The binder covered a patch of its target, a DUF3842 family protein from Bacillota, made up of a short strand and the helices flanking it. This surface offered exposed backbone groups, small hydrophobic side chains and aromatic rings, with polar and charged residues around them.

The target sequence was: MEIVVIDGQGGGIGRSVIETLKKEINDIFIIGVGTNSTATNNMKKAGADAVATGENAIVYNAKNAQIIVGPIGFVFANSMYGEVSPAMAKAVSCSEAQKYFIPVSKCTGHVLGVEVKSIQEYIKDLVNILK

The starting design, an 85-residue minibinder, was: SRERRLEIPLFGPGVVDRALALQERINALIREFFADVPAEDVPAVIAWPDGDEGSVVVKPSSEKREEKHREFLELLRRRAEELLQ

The predicted pose of the binder on its target:
Amino acid sequence: MEIVVIDGQGGGIGRSVIETLKKEINDIFIIGVGTNSTATNNMKKAGADAVATGENAIVYNAKNAQIIVGPIGFVFANSMYGEVSPAMAKAVSCSEAQKYFIPVSKCTGHVLGVEVKSIQEYIKDLVNILK
Amino acid sequence: SRERRLEIPLFGPGVVDRALALQERINALIREFFADVPAEDVPAVIAWPDGDEGSVVVKPSSEKREEKHREFLELLRRRAEELLQ
Repeated sequence: MEIVVIDGQGGGIGRSVIETLKKEINDIFIIGVGTNSTATNNMKKAGADAVATGENAIVYNAKNAQIIVGPIGFVFANSMYGEVSPAMAKAVSCSEAQKYFIPVSKCTGHVLGVEVKSIQEYIKDLVNILK
Repeated sequence: SRERRLEIPLFGPGVVDRALALQERINALIREFFADVPAEDVPAVIAWPDGDEGSVVVKPSSEKREEKHREFLELLRRRAEELLQ
């Protein structure tokens, strides 16, 4: 199973996702793609098998992914204090991959009807879906 | 195609940090060389560090701009020794 995990800022969500997936699912290959090198480095430390950094890396890996996991801000252009460029948001939203978004409270995109959970609880839901 | 990709193998101690540093150096060159090119047509750089071995791979993002991509890969090959420092 190959999964693209995307993140920005400090890479905290991406790190937590990767650590849990590697612990809970056997035979998983994870490509960690950061908007910046800090996020990428943290995803590599979490156990990502391959990593890449930058707008071009997000666009490339989103286009070619079967599964994408990351903060929901990636579908909103200029979110995450501008770290999500229009090209990134377009590539993620237009990708044919199955997309699993962690809903964080600090974006302007509010999804009605979603149960408010901790990030770890959302990641557990993800594990149960992928098993 | 395979002709339009470049793989740079790494060996020895500190492979993880060296692969990440090399990736950043190549990304900086990409930003200069492809400054006026849309992101979907700019090559991607992926690092696969694993223990005492690893590689950094430069991959084409599309079939467009084949000549520009070849010129860039030639630039990287000429500067390979410098980039590994």

The binder's first helix and second strand lay against target residues Ala50 to Thr53, while the loop before that second strand reached target Glu55 and Asn56. Target Lys44 and Tyr60 bordered the site. All structures and effects described here were computed, and none was confirmed by experiment. Each round made one substitution in the running best, and only improvements were carried forward.

Round 1 put alanine in place of Ile46, in the binder's second strand, and predicted binding was greatly reduced. Isoleucine had rested against the ring of target Tyr60, whereas the variant could not be placed on the target with confidence. A lone methyl group probably left too little hydrophobic bulk to support this region.

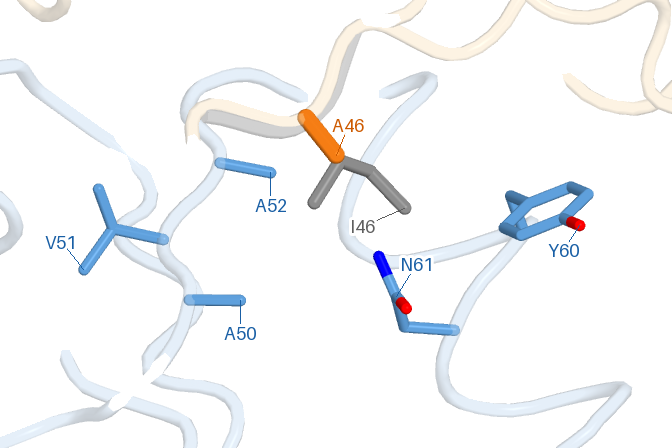
Alanine (orange) in place of Ile46 (gray), laid onto the earlier design's pose, with target Ala50, Val51, Ala52, Tyr60 and Asn61 in blue. The close-ups each come from a single predicted structure, whose polar contacts are dashed; the text goes by what most predictions agree on, which may be fewer bonds.

With arginine in place of Asp50, further along the same strand, round 2 improved predicted binding and gave a new running best. Neither side chain kept up a contact with the target, so the contacts did not explain the gain. The reversal from negative to positive charge may have acted at longer range or on the binder's own fold.

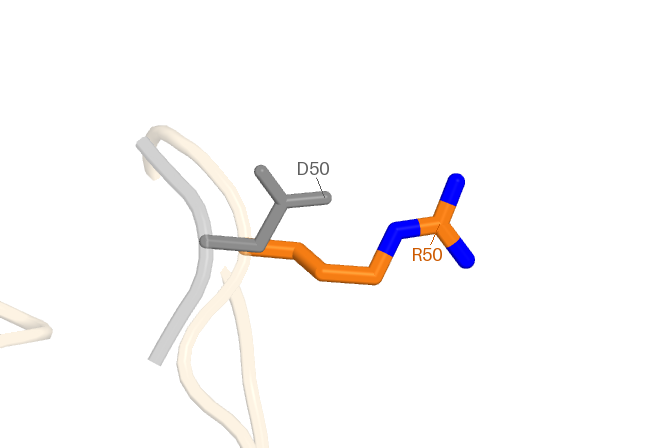
Arginine in place of binder Asp50, with no target residue near enough to be drawn.

Valine in place of Ala47, the substitution in round 3, was predicted to destabilize the complex severely. This second-strand alanine had formed a backbone-to-backbone hydrogen bond with target Val51, and with valine no reliable binding arrangement emerged. Valine has the same backbone groups, so its extra bulk was the likelier problem.

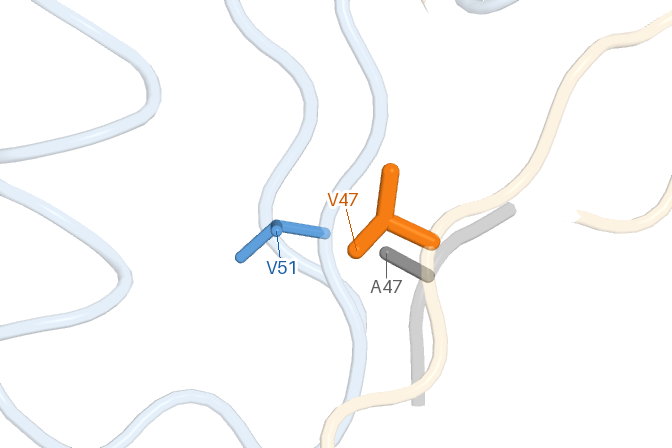
Valine in place of binder Ala47, beside target Val51.

Round 4 tried phenylalanine in place of Ala47, and predicted binding was again sharply reduced. The binder's position became uncertain, and with it the backbone bond to target Val51. Together with the valine result, this suggested that the two strands could approach closely only when this side chain was small.

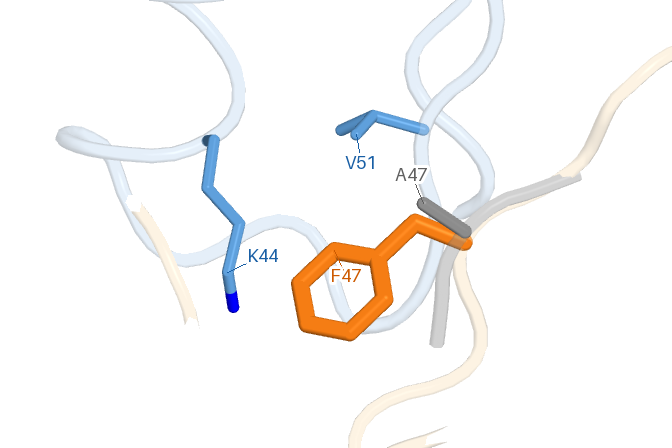
Phenylalanine in place of binder Ala47, with target Lys44 and Val51.

In round 5, serine in place of Asn27, on the binder's first helix, greatly reduced predicted binding. The asparagine had hydrogen-bonded to the backbone of target Thr53, but the serine variant had no dependable placement. Serine can also form hydrogen bonds, yet it was probably too short to span the same gap.

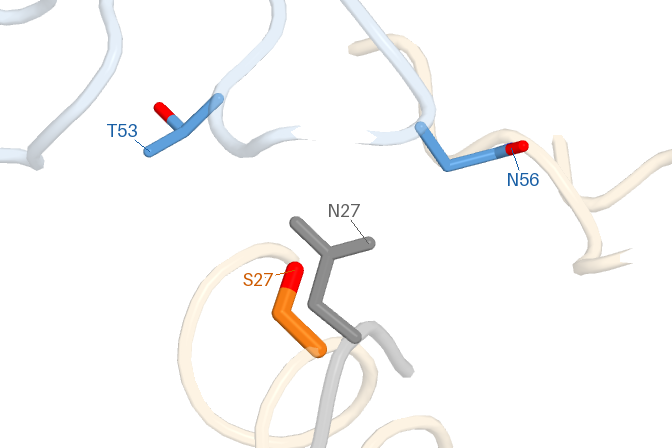
Serine in place of binder Asn27, with target Thr53 and Asn56.

Lysine in place of Asn27 followed in round 6 and was predicted to be strongly destabilizing. Where asparagine had held the backbone of target Thr53, lysine left the whole docking in doubt. Extra reach was evidently not enough, perhaps because a flexible, charged chain could not reproduce the geometry of a compact amide.

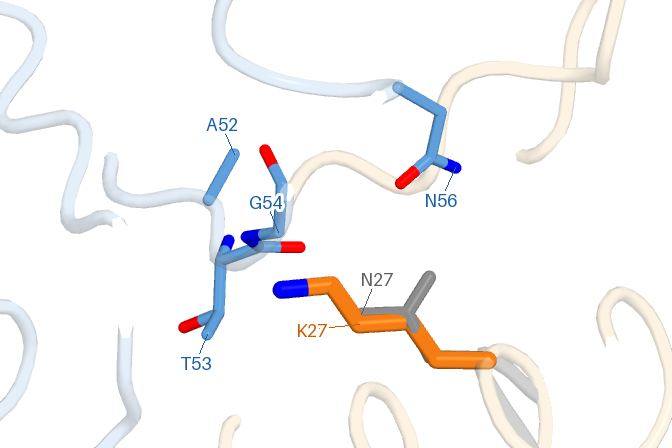
Lysine in place of binder Asn27, laid onto the earlier design's pose, with target Ala52, Thr53, Gly54 and Asn56.

Round 7 introduced arginine in place of Pro49, in the binder's second strand, and predicted binding fell steeply. The proline ring had lain against target Lys44, and the variant did not settle convincingly on the target. Proline restricts the backbone angles available to it, so its removal may have loosened the strand.

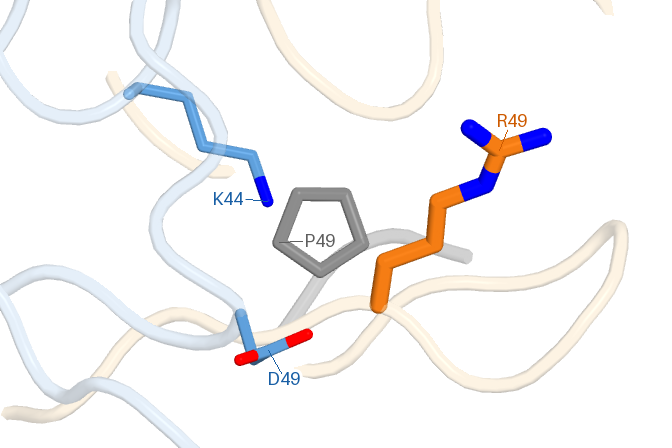
Arginine in place of binder Pro49, with target Lys44 and Asp49.

In round 8, isoleucine in place of Pro49 was predicted to destabilize the complex greatly. Isoleucine could in principle have replaced proline against the hydrocarbon stem of target Lys44, but no trustworthy arrangement resulted. Hydrophobic character alone did not seem to be what proline supplied.

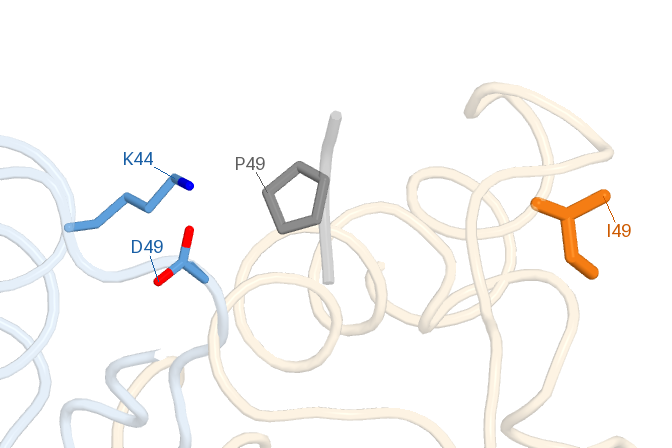
Isoleucine in place of binder Pro49, laid onto the earlier design's pose, with target Lys44 and Asp49.

Asparagine in place of Pro49, in round 9, also brought a large reduction in predicted binding. The ring that had touched target Lys44 was gone, and the binder's location was again unclear. Charged, hydrophobic and neutral polar replacements had now fared alike, which pointed to the backbone shape set by proline.

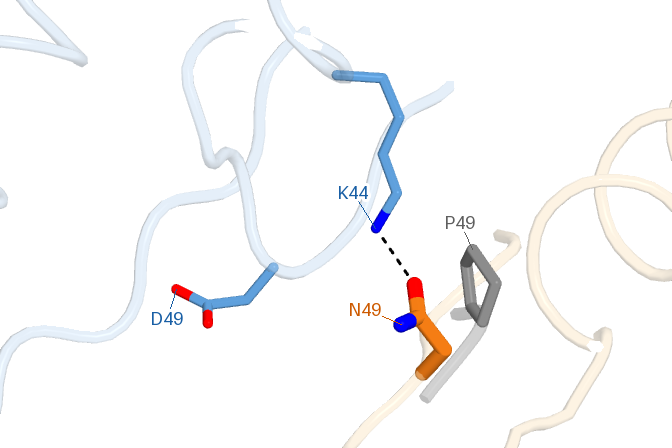
Asparagine in place of binder Pro49, with target Lys44 and Asp49.

Round 10 put tyrosine in place of Trp48, also in the second strand, and predicted binding was improved. In the running best, tryptophan had leaned only on target Ala50, whereas tyrosine met both target Phe29 and Ala50. Binder Ile46 also regained its contact with target Tyr60, which had lapsed in the running best. The smaller aromatic ring may have let the strand seat more closely. Tyr48 was carried forward alongside Arg50.

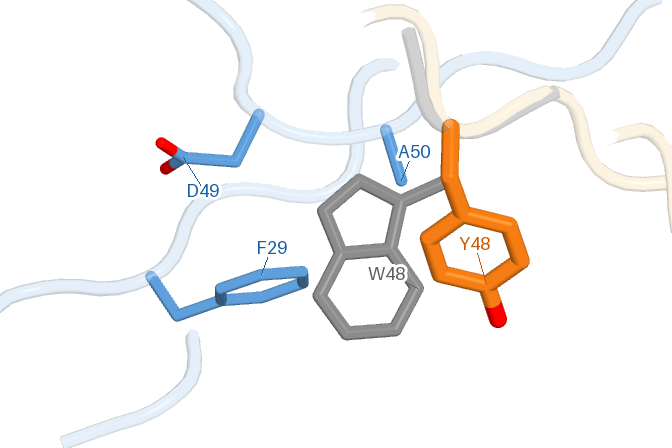
Tyrosine in place of binder Trp48, with target Phe29, Asp49 and Ala50.

Methionine in place of Gln23, on the binder's first helix, was predicted in round 11 to stabilize the complex. Glutamine had hydrogen-bonded to the backbone of target Val51 and touched target Ala52. Methionine gave up the hydrogen bond and nestled against both residues. Its flexible, nonpolar side chain apparently suited this hydrophobic stretch well enough to outweigh the lost bond, and it joined the running best.

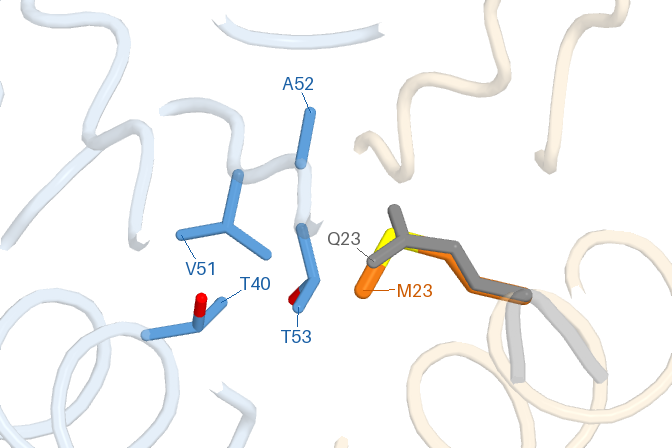
Methionine in place of binder Gln23, with target Thr40, Val51, Ala52 and Thr53.

Round 12 tested leucine in place of Ser61, in a loop after the binder's third strand, and predicted binding was reduced. Serine had only grazed target Tyr60 and Lys63, while leucine made fuller contact with that tyrosine. The added packing did not account for the loss. One possibility was that a small polar residue better suited the loop itself.

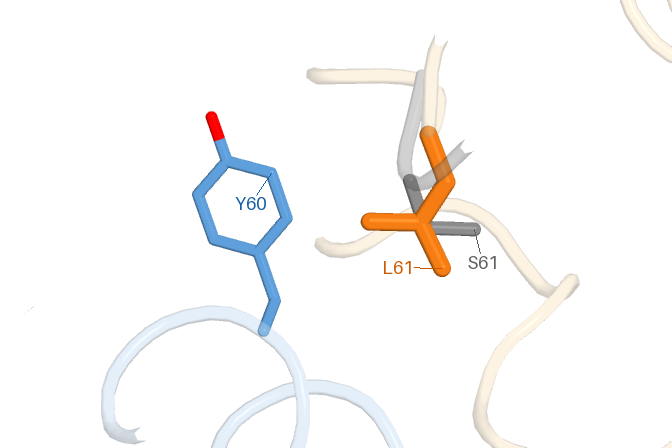
Leucine in place of binder Ser61, beside target Tyr60.

Threonine in place of Val42, in the loop before the binder's second strand, left predicted binding essentially unchanged in round 13. Valine had sat against target Asn56, and threonine merely brushed it. Their similar branched shapes may explain why the added hydroxyl mattered so little. The running best kept valine.

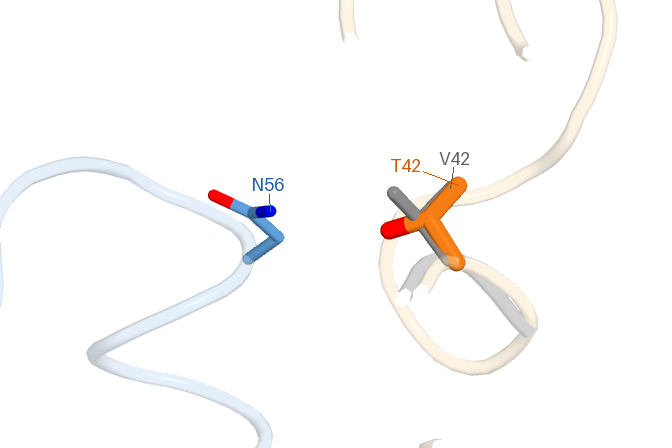
Threonine in place of binder Val42, beside target Asn56.

Round 14 put aspartate in place of Asn27, and predicted binding was greatly reduced. The hydrogen bond to the backbone of target Thr53 disappeared, leaving only glancing contact with target Thr53 and Asn56. Aspartate nearly matches asparagine in shape, but it is negatively charged and has no amide hydrogen to donate. Taken with serine and lysine, this implied a need for a neutral donor of just this length.

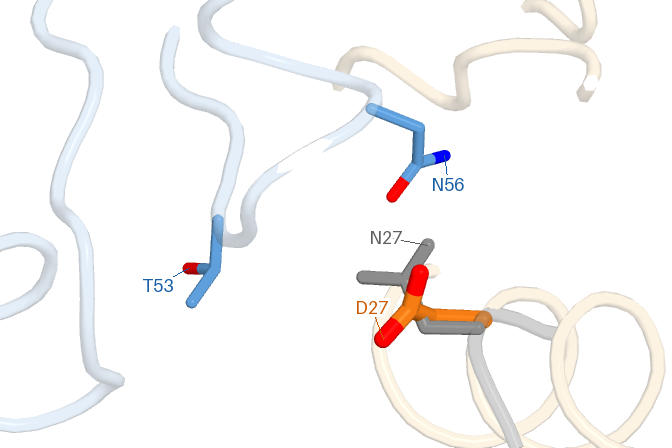
Aspartate in place of binder Asn27, with target Thr53 and Asn56.

In round 15, valine in place of Pro49 was predicted to destabilize the complex severely. In the running best, proline both touched target Lys44 and hydrogen-bonded to it through the binder's backbone. Valine kept the packing but lost that bond, forming a backbone-to-backbone bond with target Asp49 instead. The switch fitted the idea that proline held a local conformation that none of its replacements maintained.

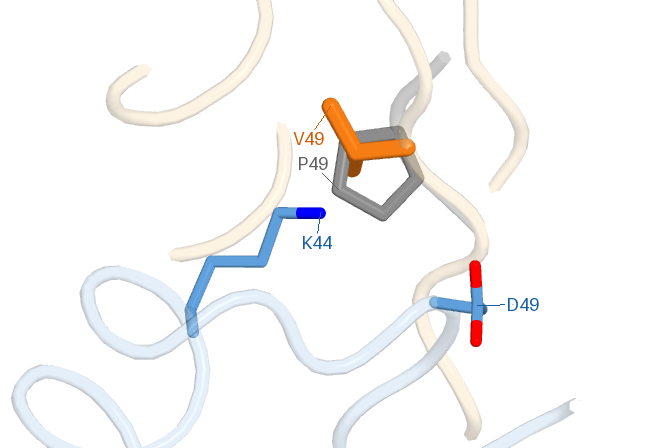
Valine in place of binder Pro49, with target Lys44 and Asp49.

Aspartate in place of Ala39, in the same binder loop as Val42, reduced predicted binding in round 16. Alanine had rested against target Glu55, and aspartate brought its own negative charge close to that glutamate. Repulsion between the carboxylates was the likely cause.

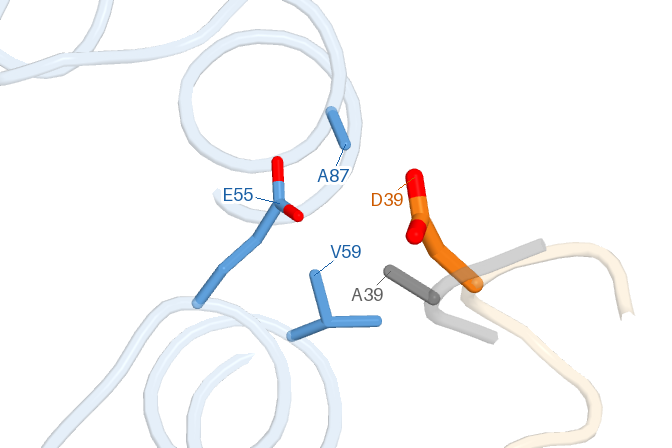
Aspartate in place of binder Ala39, with target Glu55, Val59 and Ala87.

Round 17 tried valine in place of Ala39, which was predicted to stabilize the complex. Alanine had reached only target Glu55, while valine extended the contact to target Asn56 and Val59. A somewhat larger, uncharged side chain seemed to fill the space along this target helix without the repulsion that aspartate invited. The variant became the running best.

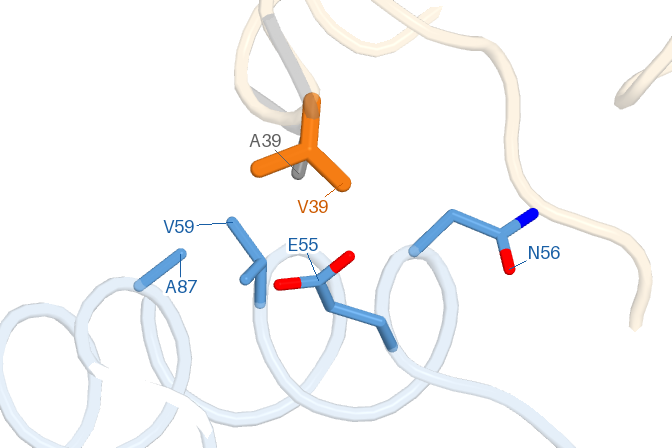
Valine in place of binder Ala39, with target Glu55, Asn56, Val59 and Ala87.

With histidine in place of Ala44, in the binder's second strand, predicted binding stayed about the same in round 18. Both residues lay against target Tyr60. Elsewhere, binder Leu20 gained contact with target Asn41, binder Ile46 met target Ala50, and binder Lys59 hydrogen-bonded to target Tyr60, but binder Val39 lost touch with target Val59. These shifts may have offset one another, and alanine was retained.

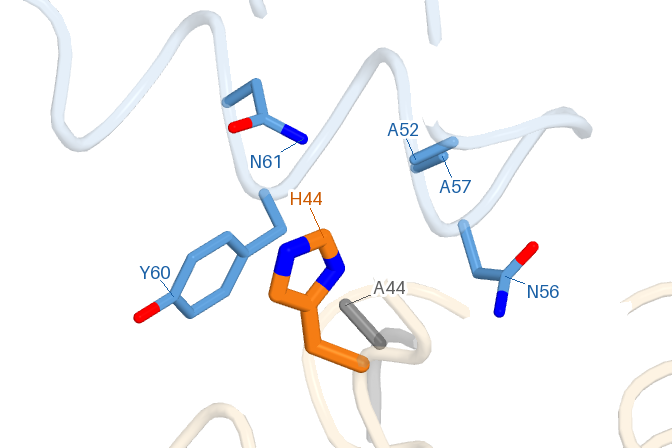
Histidine in place of binder Ala44, with target Ala52, Asn56, Ala57, Tyr60 and Asn61.

The best design overall was the one from round 17, and its predicted binding was greatly improved over the start. It combined methionine in place of Gln23, valine in place of Ala39, tyrosine in place of Trp48 and arginine in place of Asp50.

Its sequence was: SRERRLEIPLFGPGVVDRALALMERINALIREFFADVPVEDVPAVIAYPRGDEGSVVVKPSSEKREEKHREFLELLRRRAEELLQ

Its interface was modelled with confidence. On the binder's first helix, Val16 touched target Lys44, Glu24 hydrogen-bonded to target Thr53, and Asn27 bonded to both target Asn56 and the backbone of target Thr53. The backbone of binder Pro43 also bonded to target Asn56, while binder Ala44 and Lys59 lay against target Tyr60.

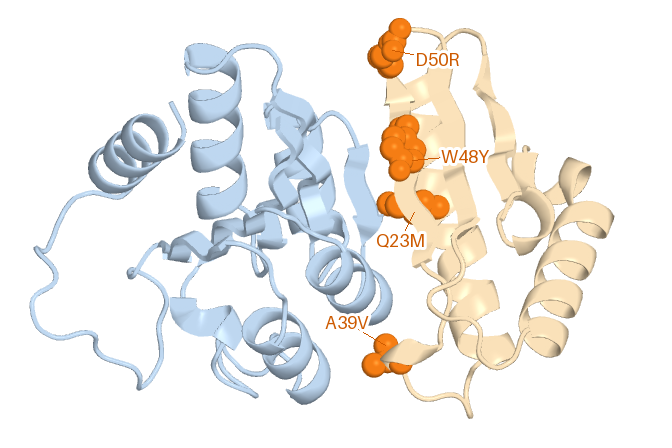
The whole final complex, with the target in pale blue, the binder in pale orange and the side chains that differ from the start as orange spheres.

Against this target, the predictions favored a binder that satisfied the exposed strand backbone and held its own strand in shape. That meant a small alanine at binder position 47 to pair with target Val51, asparagine at 27 to bond with target Thr53, and proline at 49 against target Lys44. Isoleucine was strongly preferred to alanine at binder position 46, although its direct contacts came and went. Around this core, the predictions favored moderately sized side chains with nonpolar surface: methionine at 23 over target Val51 and Ala52, tyrosine at 48 against target Phe29 and Ala50, and valine at 39 against target Glu55, Asn56 and Val59. Arginine was preferred to aspartate at binder position 50 without any steady contact, and threonine at 42 and histidine at 44 were tolerated. The choices the predictions argued against were added bulk at 47, replacing the binder's Asn27 or Pro49, a negative charge beside target Glu55, and leucine in the binder's loop at 61.